A tryptophan on a helix is the most distinctive residue of this site on a NIPSNAP domain-containing protein from Phenylobacterium. The site also takes in a glutamine on that helix, several aliphatic strand residues and a glycine-tyrosine-proline-serine loop.

Target sequence: MYDYFELTTGREAGAVQSVARGLAVAPVAPAAVFAPLLGYPSNTVLALFPALEAEAALAVTRAPGVTSALRTRLSPTARPAPGAAPAPGGIYVHNWFNIDAGAVEEFVALSVEAWPDFEARFDARIFGLFLAEESEPDRSQGARRLLLMTRYGDLGVWQASRDPTTDAMKIFARRRELTRVSLARSCVLLP

Starting 65-residue minibinder: SSEFAFDKDGNPITLEELKELYPDAEIKESSFDSELAELVKPLRDILKPYKLKDKDGNVYNILVK

In silico complex, binder last:
Amino acid sequence: MYDYFELTTGREAGAVQSVARGLAVAPVAPAAVFAPLLGYPSNTVLALFPALEAEAALAVTRAPGVTSALRTRLSPTARPAPGAAPAPGGIYVHNWFNIDAGAVEEFVALSVEAWPDFEARFDARIFGLFLAEESEPDRSQGARRLLLMTRYGDLGVWQASRDPTTDAMKIFARRRELTRVSLARSCVLLP
Amino acid sequence: SSEFAFDKDGNPITLEELKELYPDAEIKESSFDSELAELVKPLRDILKPYKLKDKDGNVYNILVK
């Protein structure tokens, strides 16, 4: 279990780095901290923690320089394995999927089927596929959300990976039929 | 959809689609800051850089078709 935080910072120069530095020395260490690149507001810090108790989670949302926060509880699916750490360098893509609630098992199975070919062809590595805790809007709409985190060597690799003729992308096309909406955002993993 | 740049099929979204997603936003074509411009350089042949400012003043860096 993990907690994924989307933390809003001030708009001044260095605000993102200041918040990220504060999280790196927090009493409970984050599993990963990311700076935004494309798609997130530029004054955002993304942080992945092992599941926190309520007081520790509140402390993250009240960390110096944080002006607002969104917390999402995540359950890992096929990845990451317990104790796995994200590889440094490259670009991380955080891809959010909204799918029919009944499609979770098939979505995960298709993802796992595609990953060996995808990772063999490209300088890319799936860090994790996470199932988000069901929210009230999810329940009312018969939907669930998944977060896919993938490391790419750079954005050129990401672009090359969109080649529809690969076996992986054909399997991802089947996964896409299960998907109502997806949203991909790019980030940089911080040391 | 996208890094605000791609739909669920992996196709770049258009400026019209971006405007539909954010009808109240200010959207301007932009060269980006030099660091981001260098990082997105491999994509510039097929995608155009925009800055989007929502009604709350949040600024997003986005590539569209």

All structures and binding outcomes here are computed predictions, with no measured affinities behind them. Each trial mutates the baseline, the best binder so far.

## Trial 1: E3Y and F4Q

In the binder's N-terminal loop, E3 grazes target G39, A184 and R185, while F4 rests on G39. The predicted verdict is a roughly equivalent binder, and the baseline stands. Y3 only brushes target G39 and Q4 lies against target L183, suggesting an exchange of similarly useful contacts.

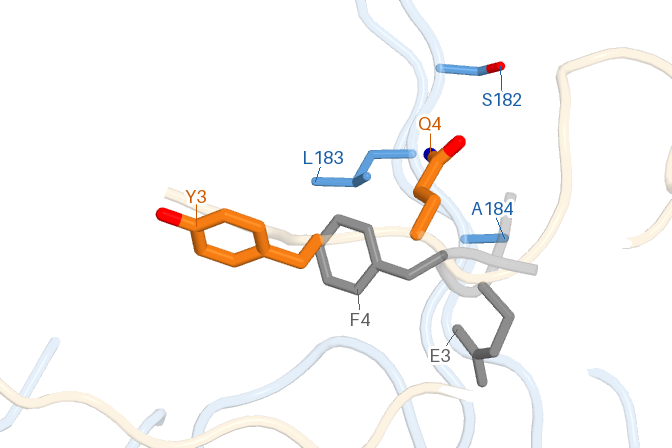
E3Y and F4Q near target S182, L183 and A184, with the old binder overlaid on the new pose (old side chains gray, new orange, target blue). Throughout, dashed lines are the polar contacts of just the one model drawn; the discussion ignores those that don't recur across predictions.

## Trial 2: S2N and I62V

Binder loop residue S2 skims target R185, and I62 on strand 3 skims target L38. With both mutations, predicted binding goes up, and both are kept. N2 lightly touches target S182, L183 and A184, while V62 stays near L38. These slight contacts explain little, although binder L39 also moves from target L37 onto G90 and I91, gaining a backbone hydrogen bond with L155.

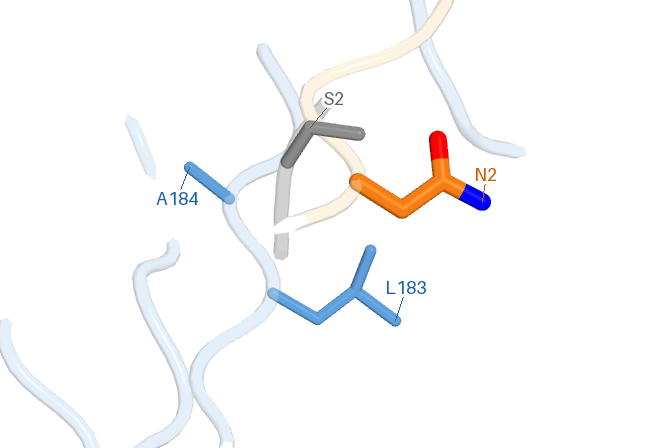
S2N beside target L183 and A184.

## Trial 3: L39A

L39, on binder helix 2, sits against target G90 and I91. Introducing L39A raises predicted affinity and sets a new baseline. A39 keeps the backbone bond to target L155 and meets L37, while binder F6 and L36 gain packing on target L155 and L38, respectively. The smaller side chain may let its neighbors settle closer in this background.

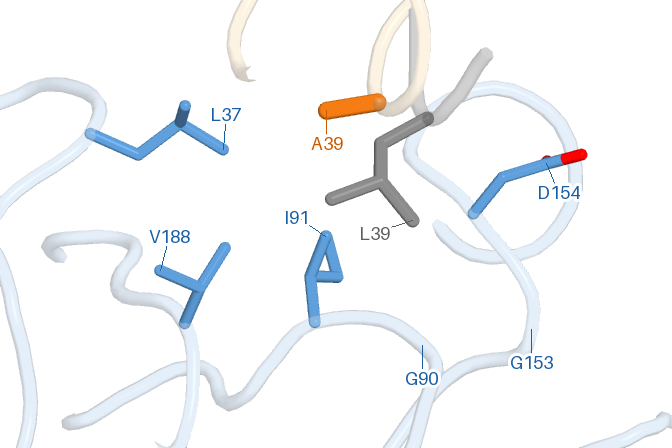
L39A among target L37, G90, I91, G153, D154 and V188.

## Trial 4: D9W, A39L and L43S

Binder loop residue D9 now grazes target R162, A39 contacts L37 and L155, and loop residue L43 covers L155, G156 and Q159. The computed verdict is an improved binder, and all three mutations carry forward.

W9 packs against target P164, and the restored L39 regains G90 and I91. S43 hydrogen-bonds to target Q159 and the G156 backbone, while binder R44 and D45 add contacts with Q159. A small hydroxyl side chain plausibly suits this polar spot, but no mutation can be credited alone.

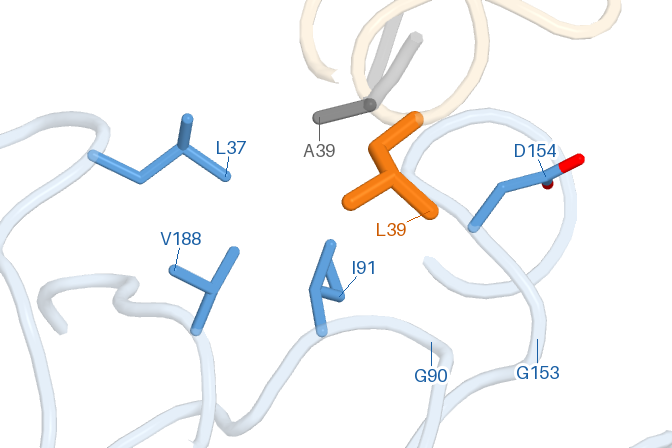
A39L among target L37, G90, I91, G153, D154 and V188.

## Trial 5: E3V, F6W and L39I

Binder loop residues E3 and F6 both lean on target W158, and L39 on G90 and I91. With these mutations, modelled binding goes down, and the baseline holds. W6 spreads across target L155, W158 and Q159, but V3 leaves W158 and I39 leaves G90. Those losses may outweigh the larger ring's reach.

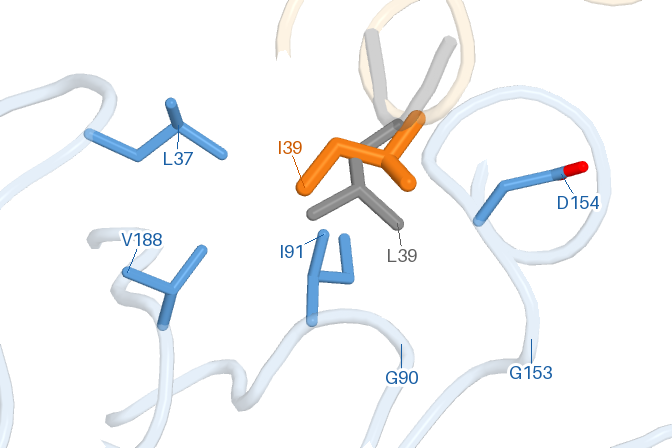
L39I with target L37, G90, I91, G153, D154 and V188.

## Trial 6: Y60L

Y60, on binder strand 3, lies across target G39, Y40 and P41. Introducing Y60L sharply lowers predicted affinity, so tyrosine stays. The variant cannot be placed reliably on the target. A flat aromatic side chain probably fits this proline-containing loop in a way that branched leucine cannot.

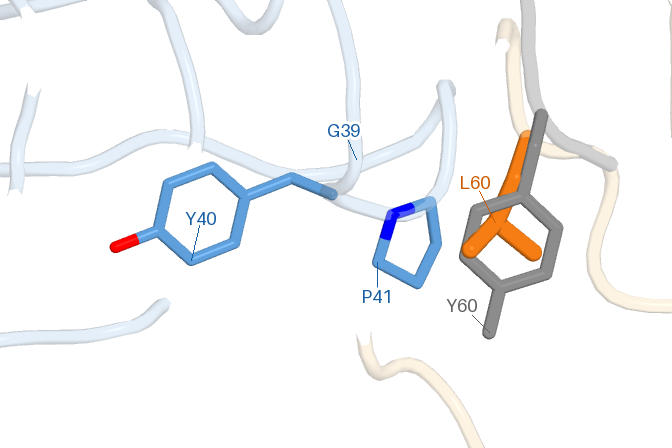
Y60L beside target G39, Y40 and P41.

## Trial 7: S43H and R44T

Binder S43 hydrogen-bonds to target G156 and Q159, and R44 holds Q159 through packing and a backbone hydrogen bond. The predicted verdict is a greatly impaired binder, which is set aside. H43 rests on target L155 without serine's bonds, and T44 makes no lasting contact. Disruption of the polar network is a likely cause.

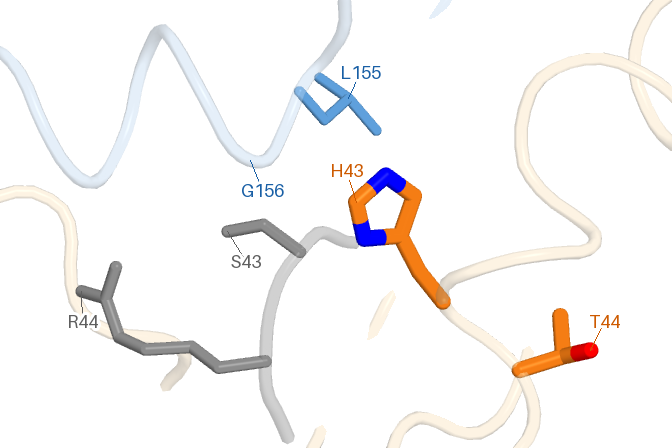
S43H and R44T near target L155 and G156, with the old binder overlaid on the new pose.

## Trial 8: G57E and N58E

On binder strand 3, the G57 backbone hydrogen-bonds to target R11, and N58 contacts P41. With both glutamates, expected binding drops steeply, and neither is kept. No dependable pose emerges, despite the complementary charge of target R11. Position 57 may need glycine's backbone freedom, though N58E could also be responsible.

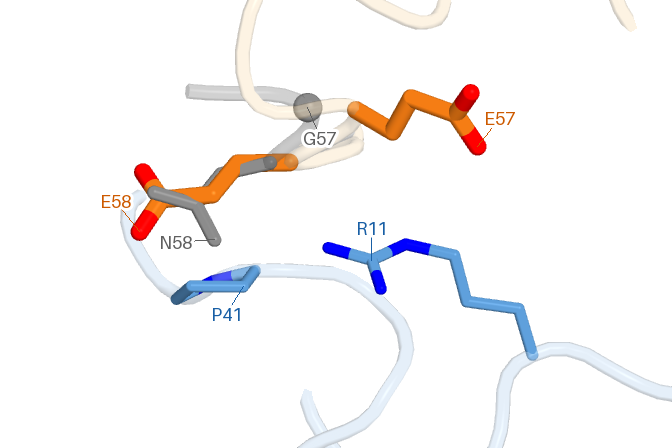
G57E and N58E beside target R11 and P41.

## Trial 9: R44P and N61T

Binder R44 engages target Q159, while N61 on strand 3 grazes L37, L38 and G39. Introducing the pair greatly lowers computed affinity, leaving the baseline unchanged. T61 gains packing on target L38, but P44 scarcely reaches Q159, and binder S43 loses target G156. Proline, rigid and lacking an amide hydrogen, may distort the loop.

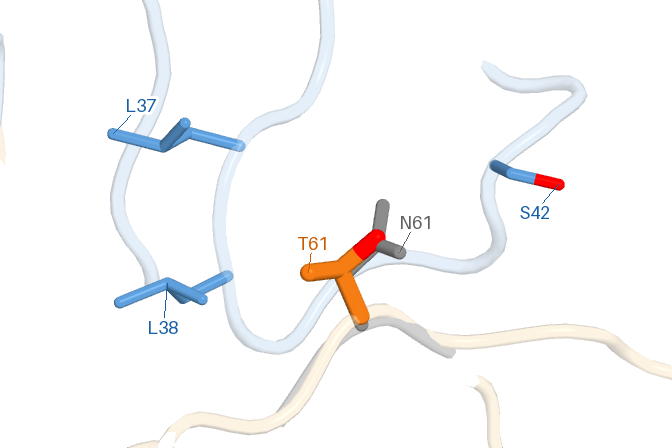
N61T near target L37, L38 and S42.

## Trial 10: E3V and G57Y

Binder E3 rests on target W158, and the G57 backbone bonds to target R11. The modelled verdict is a severely impaired binder, and the baseline stays. Its placement is too uncertain to assign contacts. A need for glycine would fit trial 8, but E3V also appears in the setback of trial 5.

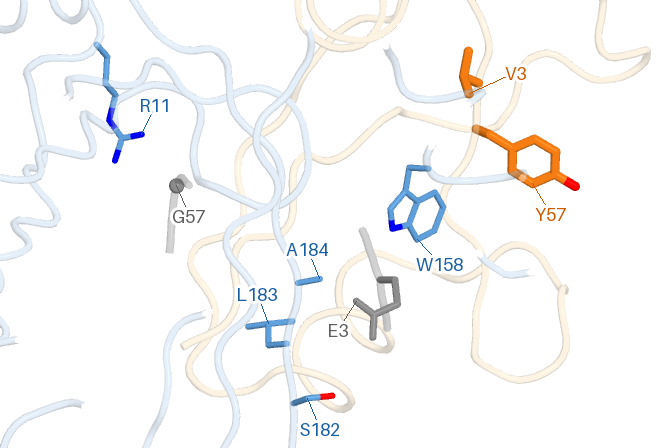
E3V and G57Y overlaid on the earlier pose, near target R11, W158, S182, L183 and A184.

## Trial 11: F4P, R44P and Y60T

Binder F4 contacts target G39, R44 contacts Q159, and Y60 spans G39 to P41. With these mutations, predicted binding falls far below the baseline, and none is retained. The binder shifts: P4 touches target G39 and L183, P44 disengages, and T60 misses P41. Losing the ring at 60 probably contributes, as in trial 6.

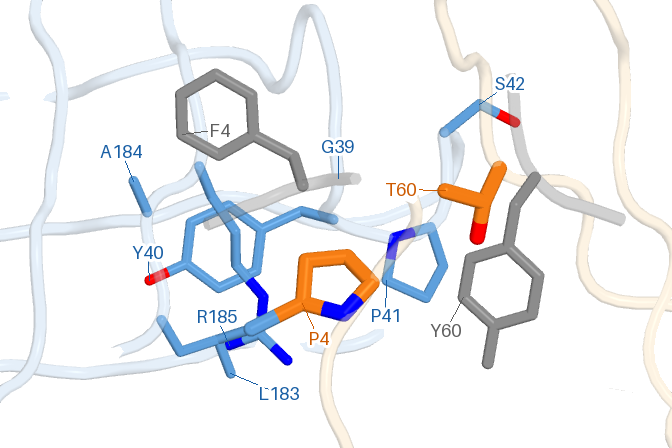
F4P and Y60T near target G39 to S42 and L183 to R185, with the old binder overlaid on the new pose.

## Trial 12: L36Y and N58T

L36, on binder helix 2, brushes target L37 and V188, while N58 sits on P41. Introducing both strongly reduces expected affinity, so they are dropped. Y36 packs against target A35 and V188, and T58 keeps P41. Binder S43 and R44 lose some contacts with target G156 and Q159, perhaps because the bulkier tyrosine displaces the helix preceding them.

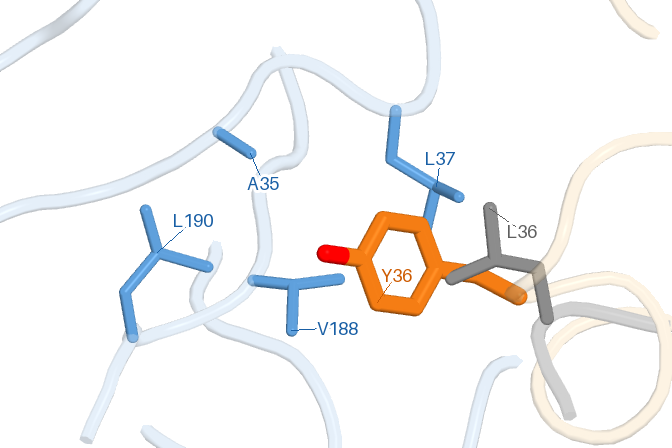
L36Y among target A35, L37, V188 and L190.

## Trial 13: F6I

The ring of binder F6 lies against target W158. The predicted verdict is a much poorer binder, so phenylalanine remains. I6 still touches W158, but binder W9 leaves target P164, and binder R44 and D45 lose contacts with target Q159. The aromatic pairing may help position both binder loops.

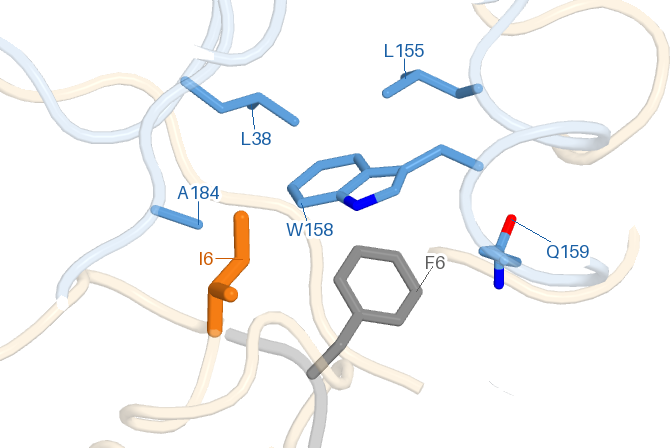
F6I among target L38, L155, W158, Q159 and A184.

## Trial 14: K8T, F32P and R44K

In the binder's loops, K8 skims target R162, F32 skims L37 and L38, and R44 holds Q159. With all three mutations, computed binding goes down sharply, and the baseline is retained. No trustworthy pose is available to explain this. Proline could strain the fold, or lysine could substitute poorly for arginine.

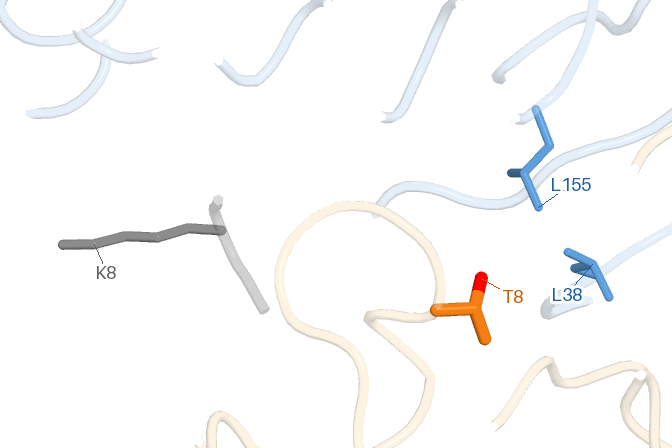
K8T overlaid on the earlier pose, with target L38 and L155.

## Trial 15: G10Q, E38K and K41T

Binder loop residues G10 and K41 make backbone hydrogen bonds to target Q159 and G156, respectively, and E38 on helix 2 grazes D154. Introducing the set greatly lowers modelled affinity, and it is discarded. Q10 engages target W158 and R162, T41 rests on D154, and K38 has no stable partner. Binder W9 and S43 lose target P164 and G156, so the new contacts may displace more useful ones.

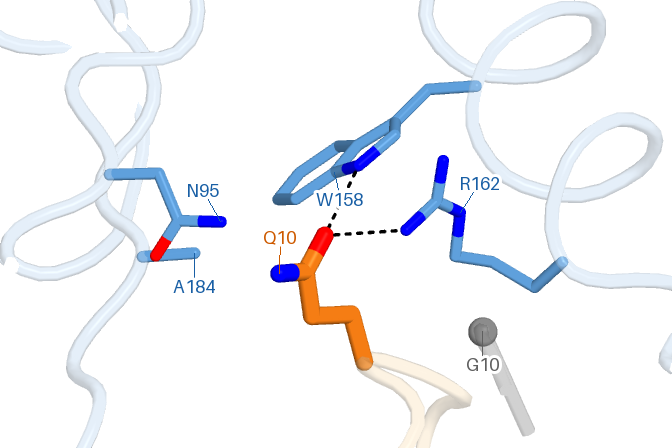
G10Q near target N95, W158, R162 and A184, with the old binder overlaid on the new pose.

## Trial 16: L39I and R44Y

Binder L39 contacts target G90 and I91 and bonds to the L155 backbone, while R44 engages Q159. The computed verdict is a heavily impaired binder, and the baseline stands. I39 moves to target V188 without that backbone bond, and Y44 finds no persistent contact. Either change could unseat this helix and loop.

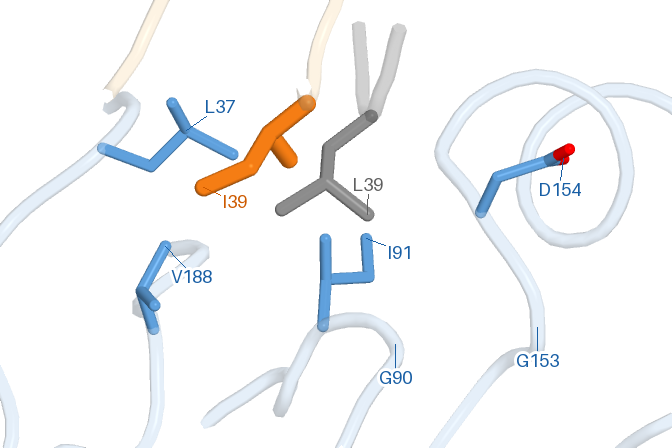
L39I beside target L37, G90, I91, G153, D154 and V188.

## The final design and what the target favors

The best design comes from trial 4 and carries S2N, D9W, L43S and I62V. It is predicted to bind far better than the start, with a confidently modelled interface.

Final sequence: SNEFAFDKWGNPITLEELKELYPDAEIKESSFDSELAELVKPSRDILKPYKLKDKDGNVYNVLVK

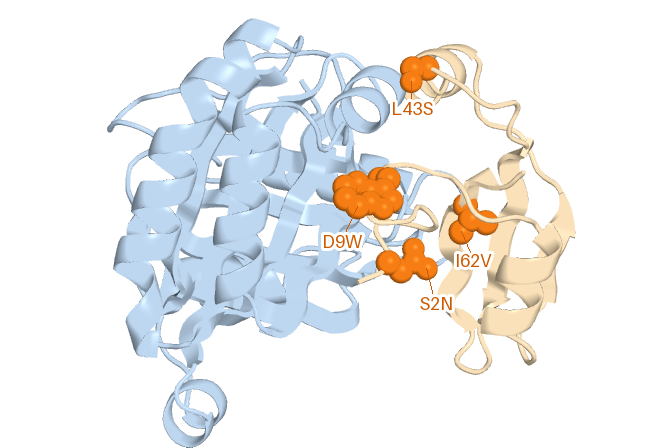
The final complex, with the target pale blue, the binder pale orange and side chains that differ from the start as orange spheres.

The predictions favor aromatic side chains at binder position 60, over target G39 to P41, and at position 6, against target W158. Single mutations support both. Binder strand 3 also attaches through its backbone, with V59 bonding to target S42 and G57 to target R11.

Evidence elsewhere comes mostly from combined mutations. It favors a small polar residue at binder 43, followed by R44 and D45, to engage target G156 and Q159, and tryptophan at 9 against target P164. Binder position 39 accommodates alanine or leucine with its backbone bonded to target L155.

The predictions argue against replacing the rings at binder 6 and 60 with aliphatic side chains. Less directly, they disfavor isoleucine at 39, replacing G57 or R44, and added bulk at 10, 36 or 43 that gains local contacts at the expense of the network around target G156 and Q159.